The target is a non-specific serine/threonine protein kinase from Plasmodium.

Target sequence: MSNIDTLINESFSAVDKNADGFISSIELVYALRCIGISPDSEYIYSEEYKVYSITEYSKIAKKHLGNSTPKEKVIESLKVLDKKDTGKLSVDILVFLVRTMSDILVEGDYQEFKKYIDPKNEEFISIPELADKILS

Starting minibinder sequence: SSLRERVLDALEALRNGDPNVKVEDLIKLADEIIEEFEEARRRGSKEYFKVFLLMIIFGVQIVYAIKKGKIPYDPEYSSYILAIAEYLNN

Backbone model:
Amino acid sequence: MSNIDTLINESFSAVDKNADGFISSIELVYALRCIGISPDSEYIYSEEYKVYSITEYSKIAKKHLGNSTPKEKVIESLKVLDKKDTGKLSVDILVFLVRTMSDILVEGDYQEFKKYIDPKNEEFISIPELADKILS
Amino acid sequence: SSLRERVLDALEALRNGDPNVKVEDLIKLADEIIEEFEEARRRGSKEYFKVFLLMIIFGVQIVYAIKKGKIPYDPEYSSYILAIAEYLNN
Repeated sequence: MSNIDTLINESFSAVDKNADGFISSIELVYALRCIGISPDSEYIYSEEYKVYSITEYSKIAKKHLGNSTPKEKVIESLKVLDKKDTGKLSVDILVFLVRTMSDILVEGDYQEFKKYIDPKNEEFISIPELADKILS
Repeated sequence: SSLRERVLDALEALRNGDPNVKVEDLIKLADEIIEEFEEARRRGSKEYFKVFLLMIIFGVQIVYAIKKGKIPYDPEYSSYILAIAEYLNN
């Protein structure tokens, strides 16, 4: 079994809660993003009752392997946090996560970080814009 | 940029299911990210804001690896990893 097939099988198993060999469109999108593959929009907006087998998932995943740029890979990682698929992340959630990273920081540090990612105080930042800040 | 490249390489290794990626190595990399953050802050460098963002991405991939069974859950993981896991469960 190739390294790619192993990755596909493991990601499918991770979201197949019932272990029945089928995953929902929501689980499919989550699994693809976790392995760095951008799901086609038809799967993102698919109806909740649709299910996919390991064979269907494998075909979808293999269709897009090797096409990701570094920015696209960062975007897909960030999209894992975007639970409602809005294309944006809450600035307050990002600051909350950052508060959990170090015991040596003071409130001023977190407020400066907030201004860095959200200088116009819009409360949300687009995922592509955030990816640009990471890669710049 | 060296820290950024190392984090991107680690993310790629996690995504590819590299069997050489061990919990010990991920903990060491997280500690190095924290040290780089603190050093950049001491220098007055704005690069430490990028380190915060890198830590978020790194934490997302660790949580995913735990869900895959590649890395065992460990209550001694840094608080930000546990916070990301909690956020993703809601």

All structures and outcomes here are computed predictions rather than measurements, and real binding may differ.

Problem 1. The binder's Arg4 lies against target Leu135 and hydrogen-bonds to its backbone, while its Tyr80 rests on target Thr100 and Met101. What do the replacements Arg4Glu and Tyr80Phe do together?

Solution. Predicted affinity falls, so the starting sequence remains the working design. The variant cannot be placed reliably on the target. Either the charge reversal or the missing hydroxyl could be responsible, and this step does not separate them.

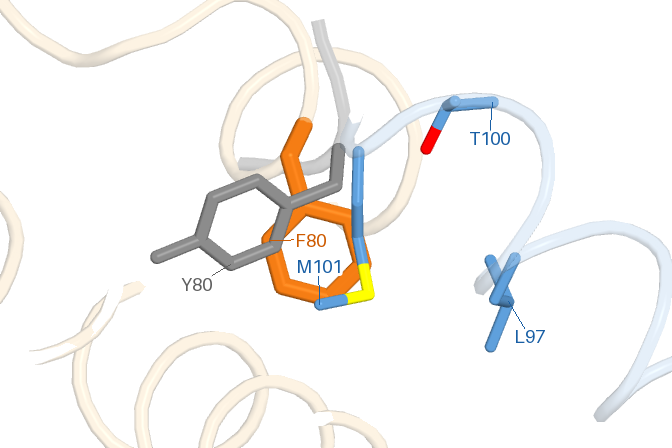
Tyr80Phe near target Leu97, Thr100 and Met101, with the old side chain gray, the new one orange and target residues blue. Here and below, any dashes link polar atoms that lie close in one sampled model; the description keeps to bonds found in a majority of the models.

Problem 2. Leu53, in binder helix 3, nestles among target Phe113, Leu130 and Ile134. What follows from Leu53Arg, combined with Arg4Phe at the contact with target Leu135?

Solution. The pair is far inferior by the score and is dropped. No dependable complex emerges. Burying a charge among nonpolar side chains is a likely cause, though losing the hydrogen bond from binder Arg4 may contribute.

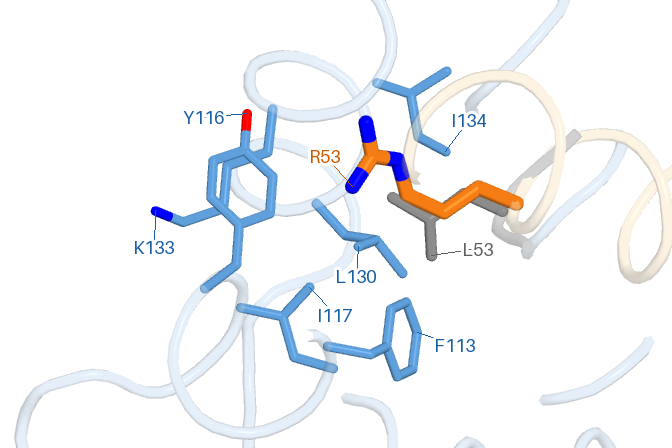
Leu53Arg with target residues including Phe113, Leu130 and Ile134.

Problem 3. Arg41, in binder helix 2, touches target Leu105 and forms a salt bridge with target Asp109. How does Arg41Leu fare?

Solution. Predicted affinity decreases, and arginine stays. The new contacts are uncertain, but leucine cannot pair with a carboxylate, which suggests that the salt bridge matters.

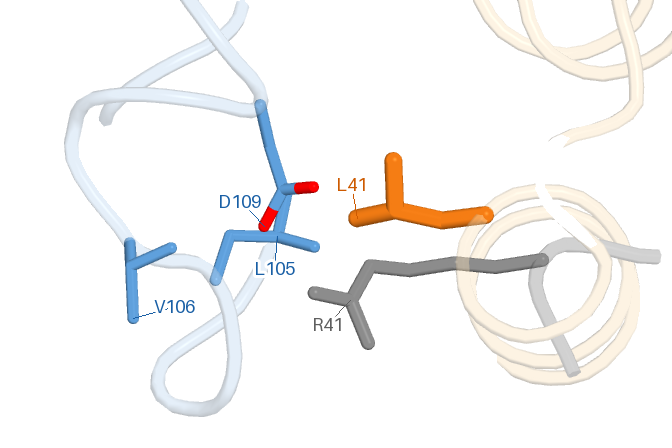
Arg41Leu laid onto the earlier design's pose, beside target Leu105, Val106 and Asp109.

Problem 4. Ile84, in binder helix 4, sits against target Leu97. What is the effect of Ile84Val?

Solution. This variant is inferior by the score and is set aside. Its binding geometry is unresolved. Valine is one carbon smaller and may leave this nonpolar contact underfilled.

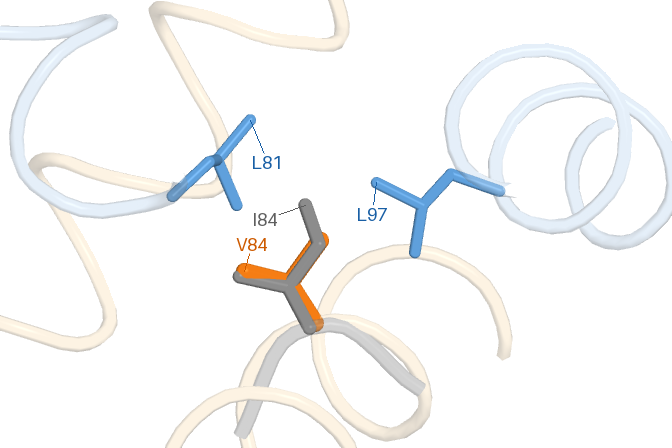
Ile84Val beside target Leu81 and Leu97.

Problem 5. Tyr48, in binder helix 3, hydrogen-bonds to target Glu112. What happens with Tyr48Trp?

Solution. Predicted affinity rises, and Trp48 enters the working design. The tryptophan gives up that hydrogen bond and lies against target Leu105, Asp109 and Phe113. Elsewhere, binder Phe37 reaches target Ile104 and binder Tyr64 reaches target Val80, while binder Arg15 loses its hydrogen bonds to the target. The broader ring probably buries enough nonpolar surface to outweigh the polar losses.

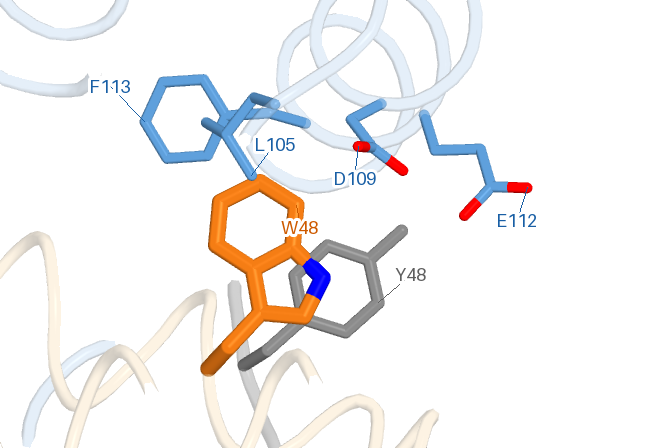
Tyr48Trp with target Leu105, Asp109, Glu112 and Phe113.

Problem 6. In the working design, Leu54 of helix 3 has no consistent contact with the target. Does Leu54Val change anything?

Solution. Predicted affinity falls, so leucine is retained. The valine only grazes target Ile134, and the contacts do not explain the result. Valine's branching next to the backbone suits helices less well, which may be the cost.

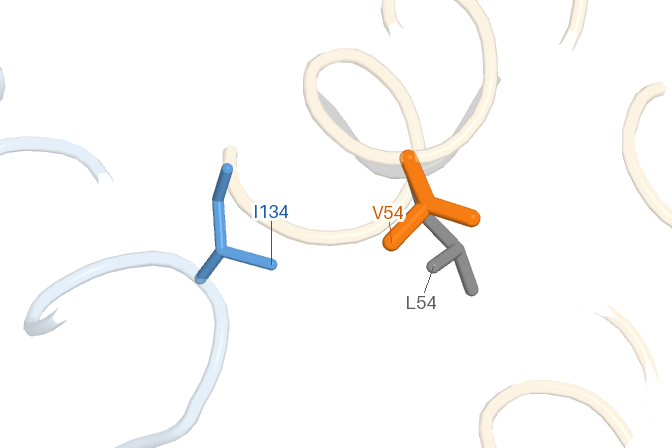
Leu54Val beside target Ile134.

Problem 7. Binder Ile84 now leans on target Met101. How does Ile84Lys compare?

Solution. Predicted affinity decreases sharply, and Ile84 stays. The variant has no trustworthy placement. Taken with the valine result, this suggests that the position needs both nonpolar character and sufficient bulk.

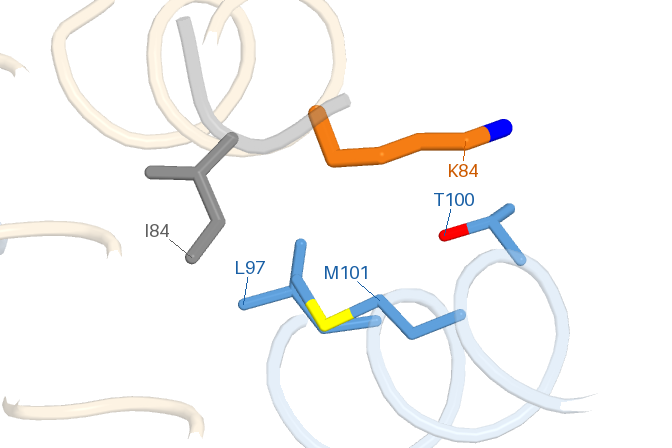
Ile84Lys superimposed on the earlier design's pose, with target Leu97, Thr100 and Met101.

Problem 8. Glu12, in binder helix 1, touches target Lys73, and Lys50, in binder helix 3, hydrogen-bonds to the backbone of target Ser136. What comes of Glu12Ile with Lys50Thr?

Solution. The combination is inferior by the score and is not kept. Binder Ile12 still meets target Lys73, while binder Thr50 contacts target Ile134 and lacks the bond to Ser136. Both replacements remove a charge that could complement the target, at its lysine or its chain end, so either may be responsible.

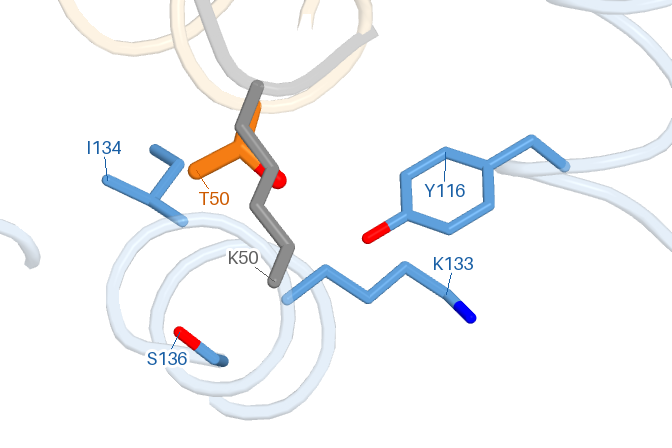
Lys50Thr with target Tyr116, Lys133, Ile134 and Ser136.

Problem 9. Phe37, in binder helix 2, covers the target's loop residues Ser102, Ile104 and Leu105. What does Phe37Leu do?

Solution. Predicted affinity decreases, leaving Phe37 in place. Leucine makes only glancing contact with target Ile104, and apparently cannot span the loop as the ring does in this design.

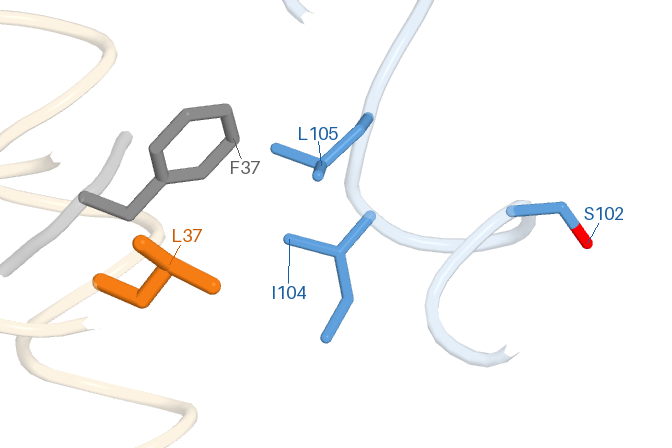
Phe37Leu beside target Ser102, Ile104 and Leu105.

Problem 10. In binder helix 3, Met55 has no lasting target contact, and Val60 sits against target Val80 and Leu81. What results from Met55Gly with Val60Ala?

Solution. Predicted affinity increases greatly, and both replacements are carried forward. Binder Ala60 keeps the same partners, Gly55 just brushes target Met101, and binder Glu38 gains a hydrogen bond to target Ser102. Less bulk may let the helix settle more comfortably against the target, even though glycine usually destabilizes helices. Neither replacement can be credited alone.

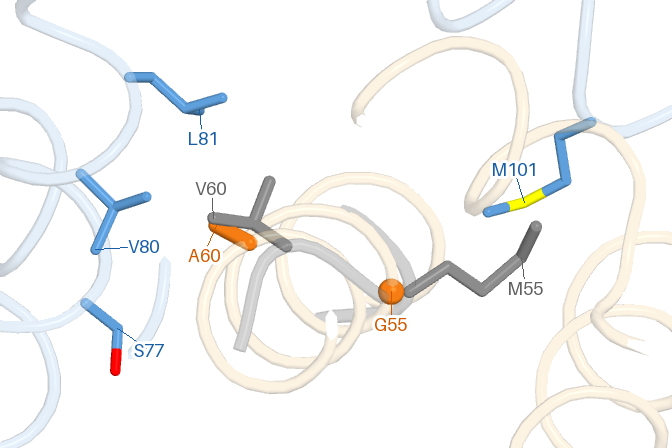
Val60Ala and Met55Gly with target Ser77, Val80, Leu81 and Met101.

Problem 11. Tyr80, in binder helix 4, still rests on target Thr100 and Met101. How does Tyr80Asp fare?

Solution. It is far inferior by the score and is discarded. Aspartate scarcely reaches target Met101, and binder Glu38 loses its hydrogen bond to target Ser102. A short, charged side chain is probably a poor cover for this largely nonpolar patch.

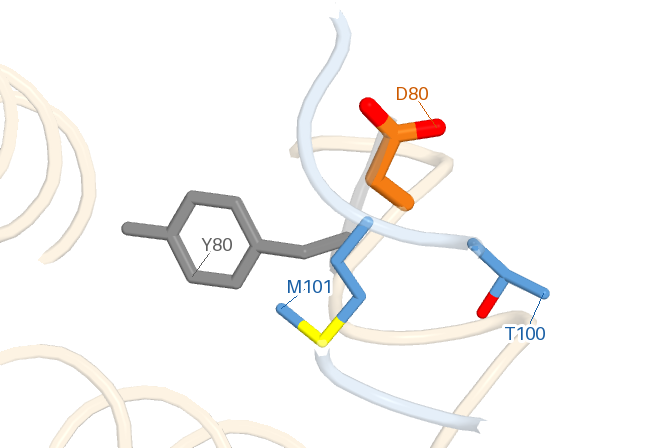
Tyr80Asp beside target Thr100 and Met101.

Problem 12. Phe52, in binder helix 3, contacts target Leu97, Val98, Met101 and Phe113. What is the effect of Phe52Ala?

Solution. The variant is superior by the score and becomes the working design. Alanine keeps only target Val98 and Met101, but binder Leu11 now meets target Ser77, and binder Arg15 meets target Glu76. The ring may have crowded the interface, so that removing it lets helix 1 fit differently.

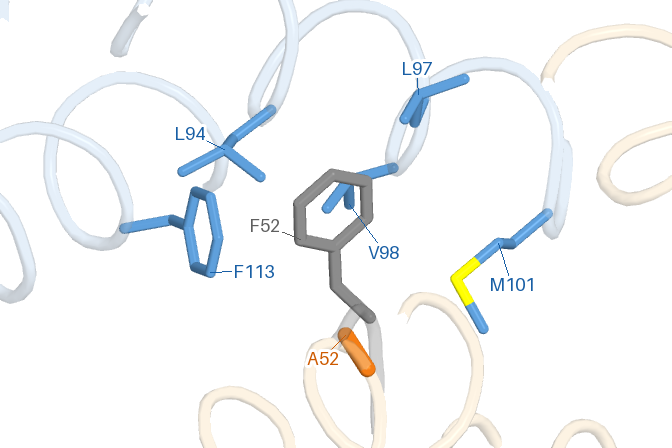
Phe52Ala among target Leu94, Leu97, Val98, Met101 and Phe113.

Problem 13. Binder Phe37 now lies on target Met101, Ser102 and Leu105. What happens with Phe37Ile?

Solution. Predicted affinity is about unchanged, and Phe37 stays. Isoleucine only skims target Met101 and Leu105. Helix 1 loses some contacts, while binder Arg42, Trp48 and Leu53 gain others, which may compensate. Leucine fared less well here, but in an earlier design, so the ring's value may depend on its surroundings.

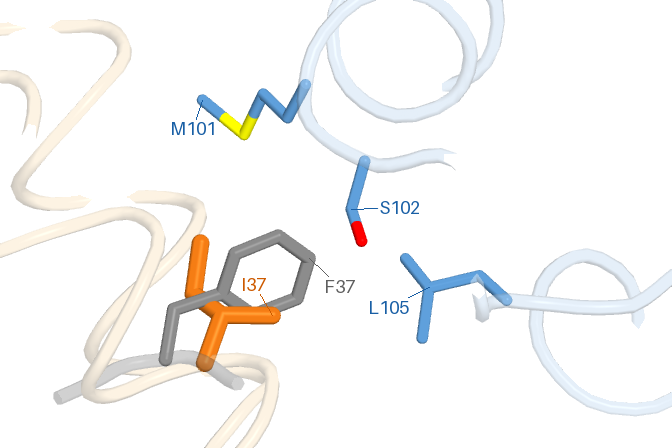
Phe37Ile beside target Met101, Ser102 and Leu105.

Problem 14. What if Tyr80Met replaces the binder's ring over target Thr100 and Met101?

Solution. The two designs are comparable by the score, so tyrosine remains. Methionine keeps both contacts and also reaches target Leu97. A flexible nonpolar chain seems able to stand in for the ring where aspartate could not.

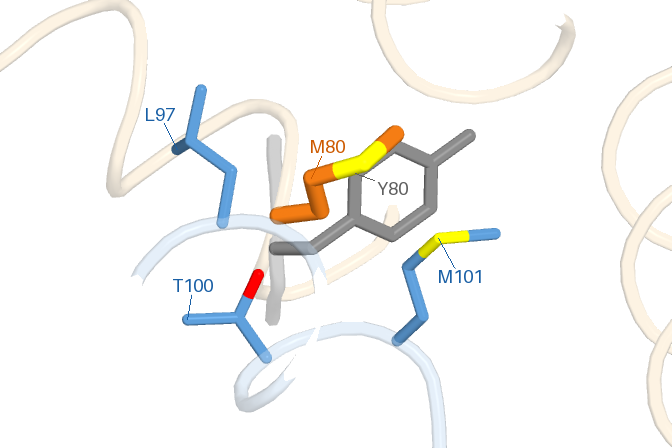
Tyr80Met with target Leu97, Thr100 and Met101.

Problem 15. Ile34, in binder helix 2, lightly brushes target Met101, which binder Tyr80 covers along with target Thr100. What do Ile34Ala and Tyr80Leu do together?

Solution. Predicted affinity holds about level, and neither is adopted. Binder Ala34 has no persistent target contact, while Leu80 sits on target Leu97 and Met101. This fits a minor role for position 34 and tolerance of nonpolar chains at 80, although opposing effects could cancel.

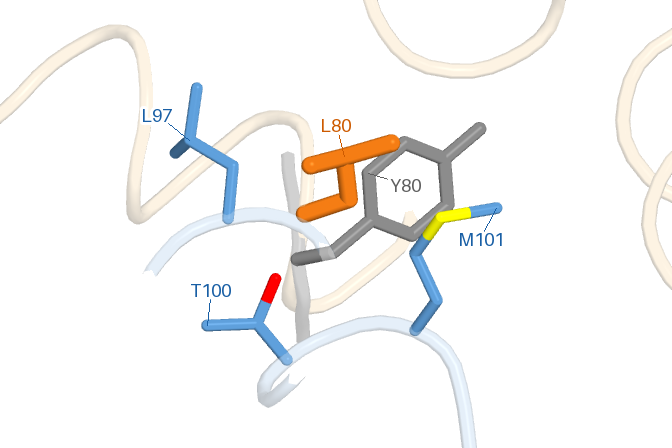
Tyr80Leu with target Leu97, Thr100 and Met101.

Problem 16. Binder Arg4 still touches target Leu135 and hydrogen-bonds to its backbone. How does Arg4Glu fare alone?

Solution. The score hardly moves, and arginine is kept. Glutamate makes only faint contact with target Ile134 and Leu135, so the hydrogen bond appears dispensable here. That casts suspicion on Tyr80Phe in the first step, but the design has changed since, and position 80 now accepts other residues without a hydroxyl.

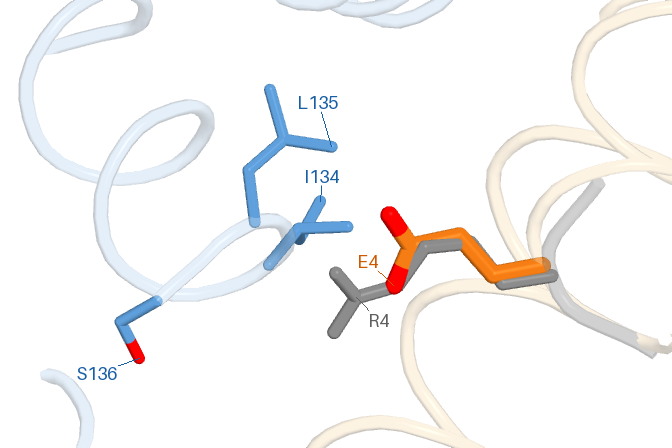
Arg4Glu beside target Ile134, Leu135 and Ser136.

Problem 17. Tyr87, in binder helix 4, contacts target Leu81, Lys83 and Ile93, with hydrogen bonds to the Leu81 backbone and, through its own backbone, to Lys83. What follows from Tyr87Val?

Solution. Predicted affinity stays much the same, and the working design keeps Tyr87. Valine lies against target Ile93 and Phe96. Binder Leu88 picks up target Leu81, and the backbone of binder Asn90 bonds to target Lys83, so neighbors may take over the tyrosine's role.

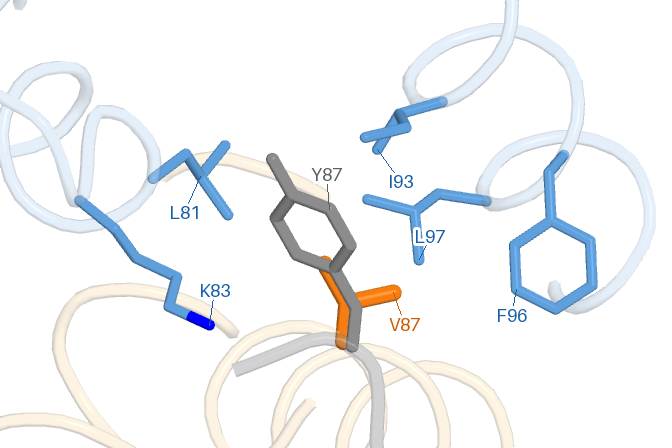
Tyr87Val with target Leu81, Lys83, Ile93, Phe96 and Leu97.

Problem 18. Asp18, in a binder loop, has no regular partner on the target. What does Asp18Ile do?

Solution. The variant is roughly equal by the score and is not taken up. Isoleucine just reaches target Ile35 and Leu65, probably burying too little surface to matter.

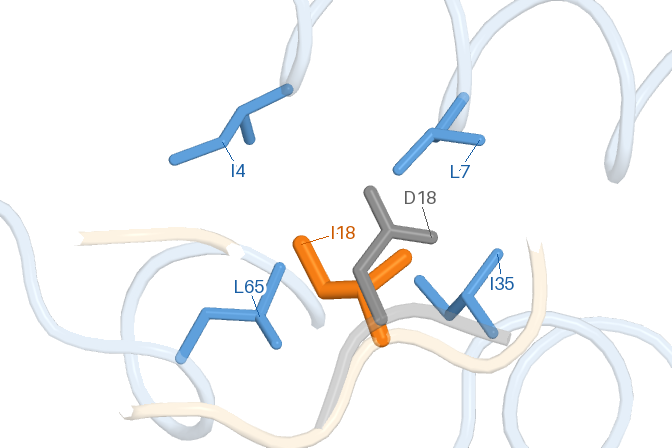
Asp18Ile, with the old binder laid onto the new pose, near target Ile4, Leu7, Ile35 and Leu65.

The best design overall comes from step 12. It carries Tyr48Trp, Phe52Ala, Met55Gly and Val60Ala, is far superior to the start by the score, and has a confidently predicted interface.

Final sequence: SSLRERVLDALEALRNGDPNVKVEDLIKLADEIIEEFEEARRRGSKEWFKVALLGIIFGAQIVYAIKKGKIPYDPEYSSYILAIAEYLNN

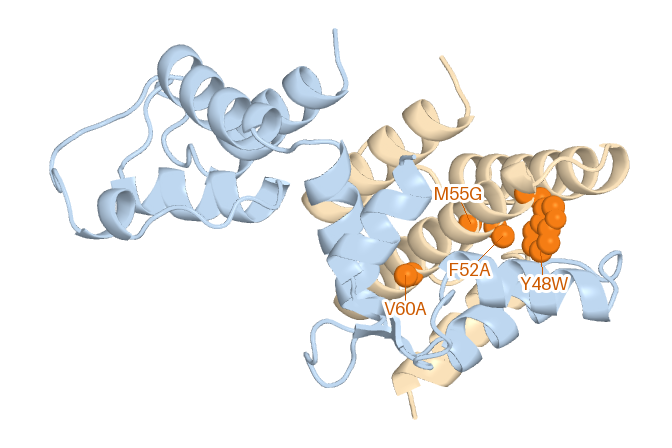
The whole final complex, with the target pale blue, the binder pale orange and side chains that differ from the start as orange spheres.

The predictions favor a largely nonpolar interface centered on binder helix 3, with bulk in the appropriate places. They prefer tryptophan at 48, against target Leu105 and Phe113, and alanine at 52, against target Val98 and Met101. Glycine at 55 and alanine at 60 are favored as a pair. Binder Leu53 fills the patch around target Phe113, Leu130 and Ile134, and leucine is preferred to valine at 54.

On the flanking helices, they favor isoleucine at 84, a sizable, mostly nonpolar residue such as tyrosine or methionine at 80, and arginine at 41 opposite target Asp109. Phenylalanine serves at 37, though isoleucine matches it in the final design, where binder positions 4, 18 and 87 also tolerate the replacements tried. The predictions argue against removing the charges at 12 and 50 together, and most strongly against placing a charge on the target's nonpolar surface, from binder position 80, 84 or, probably, 53.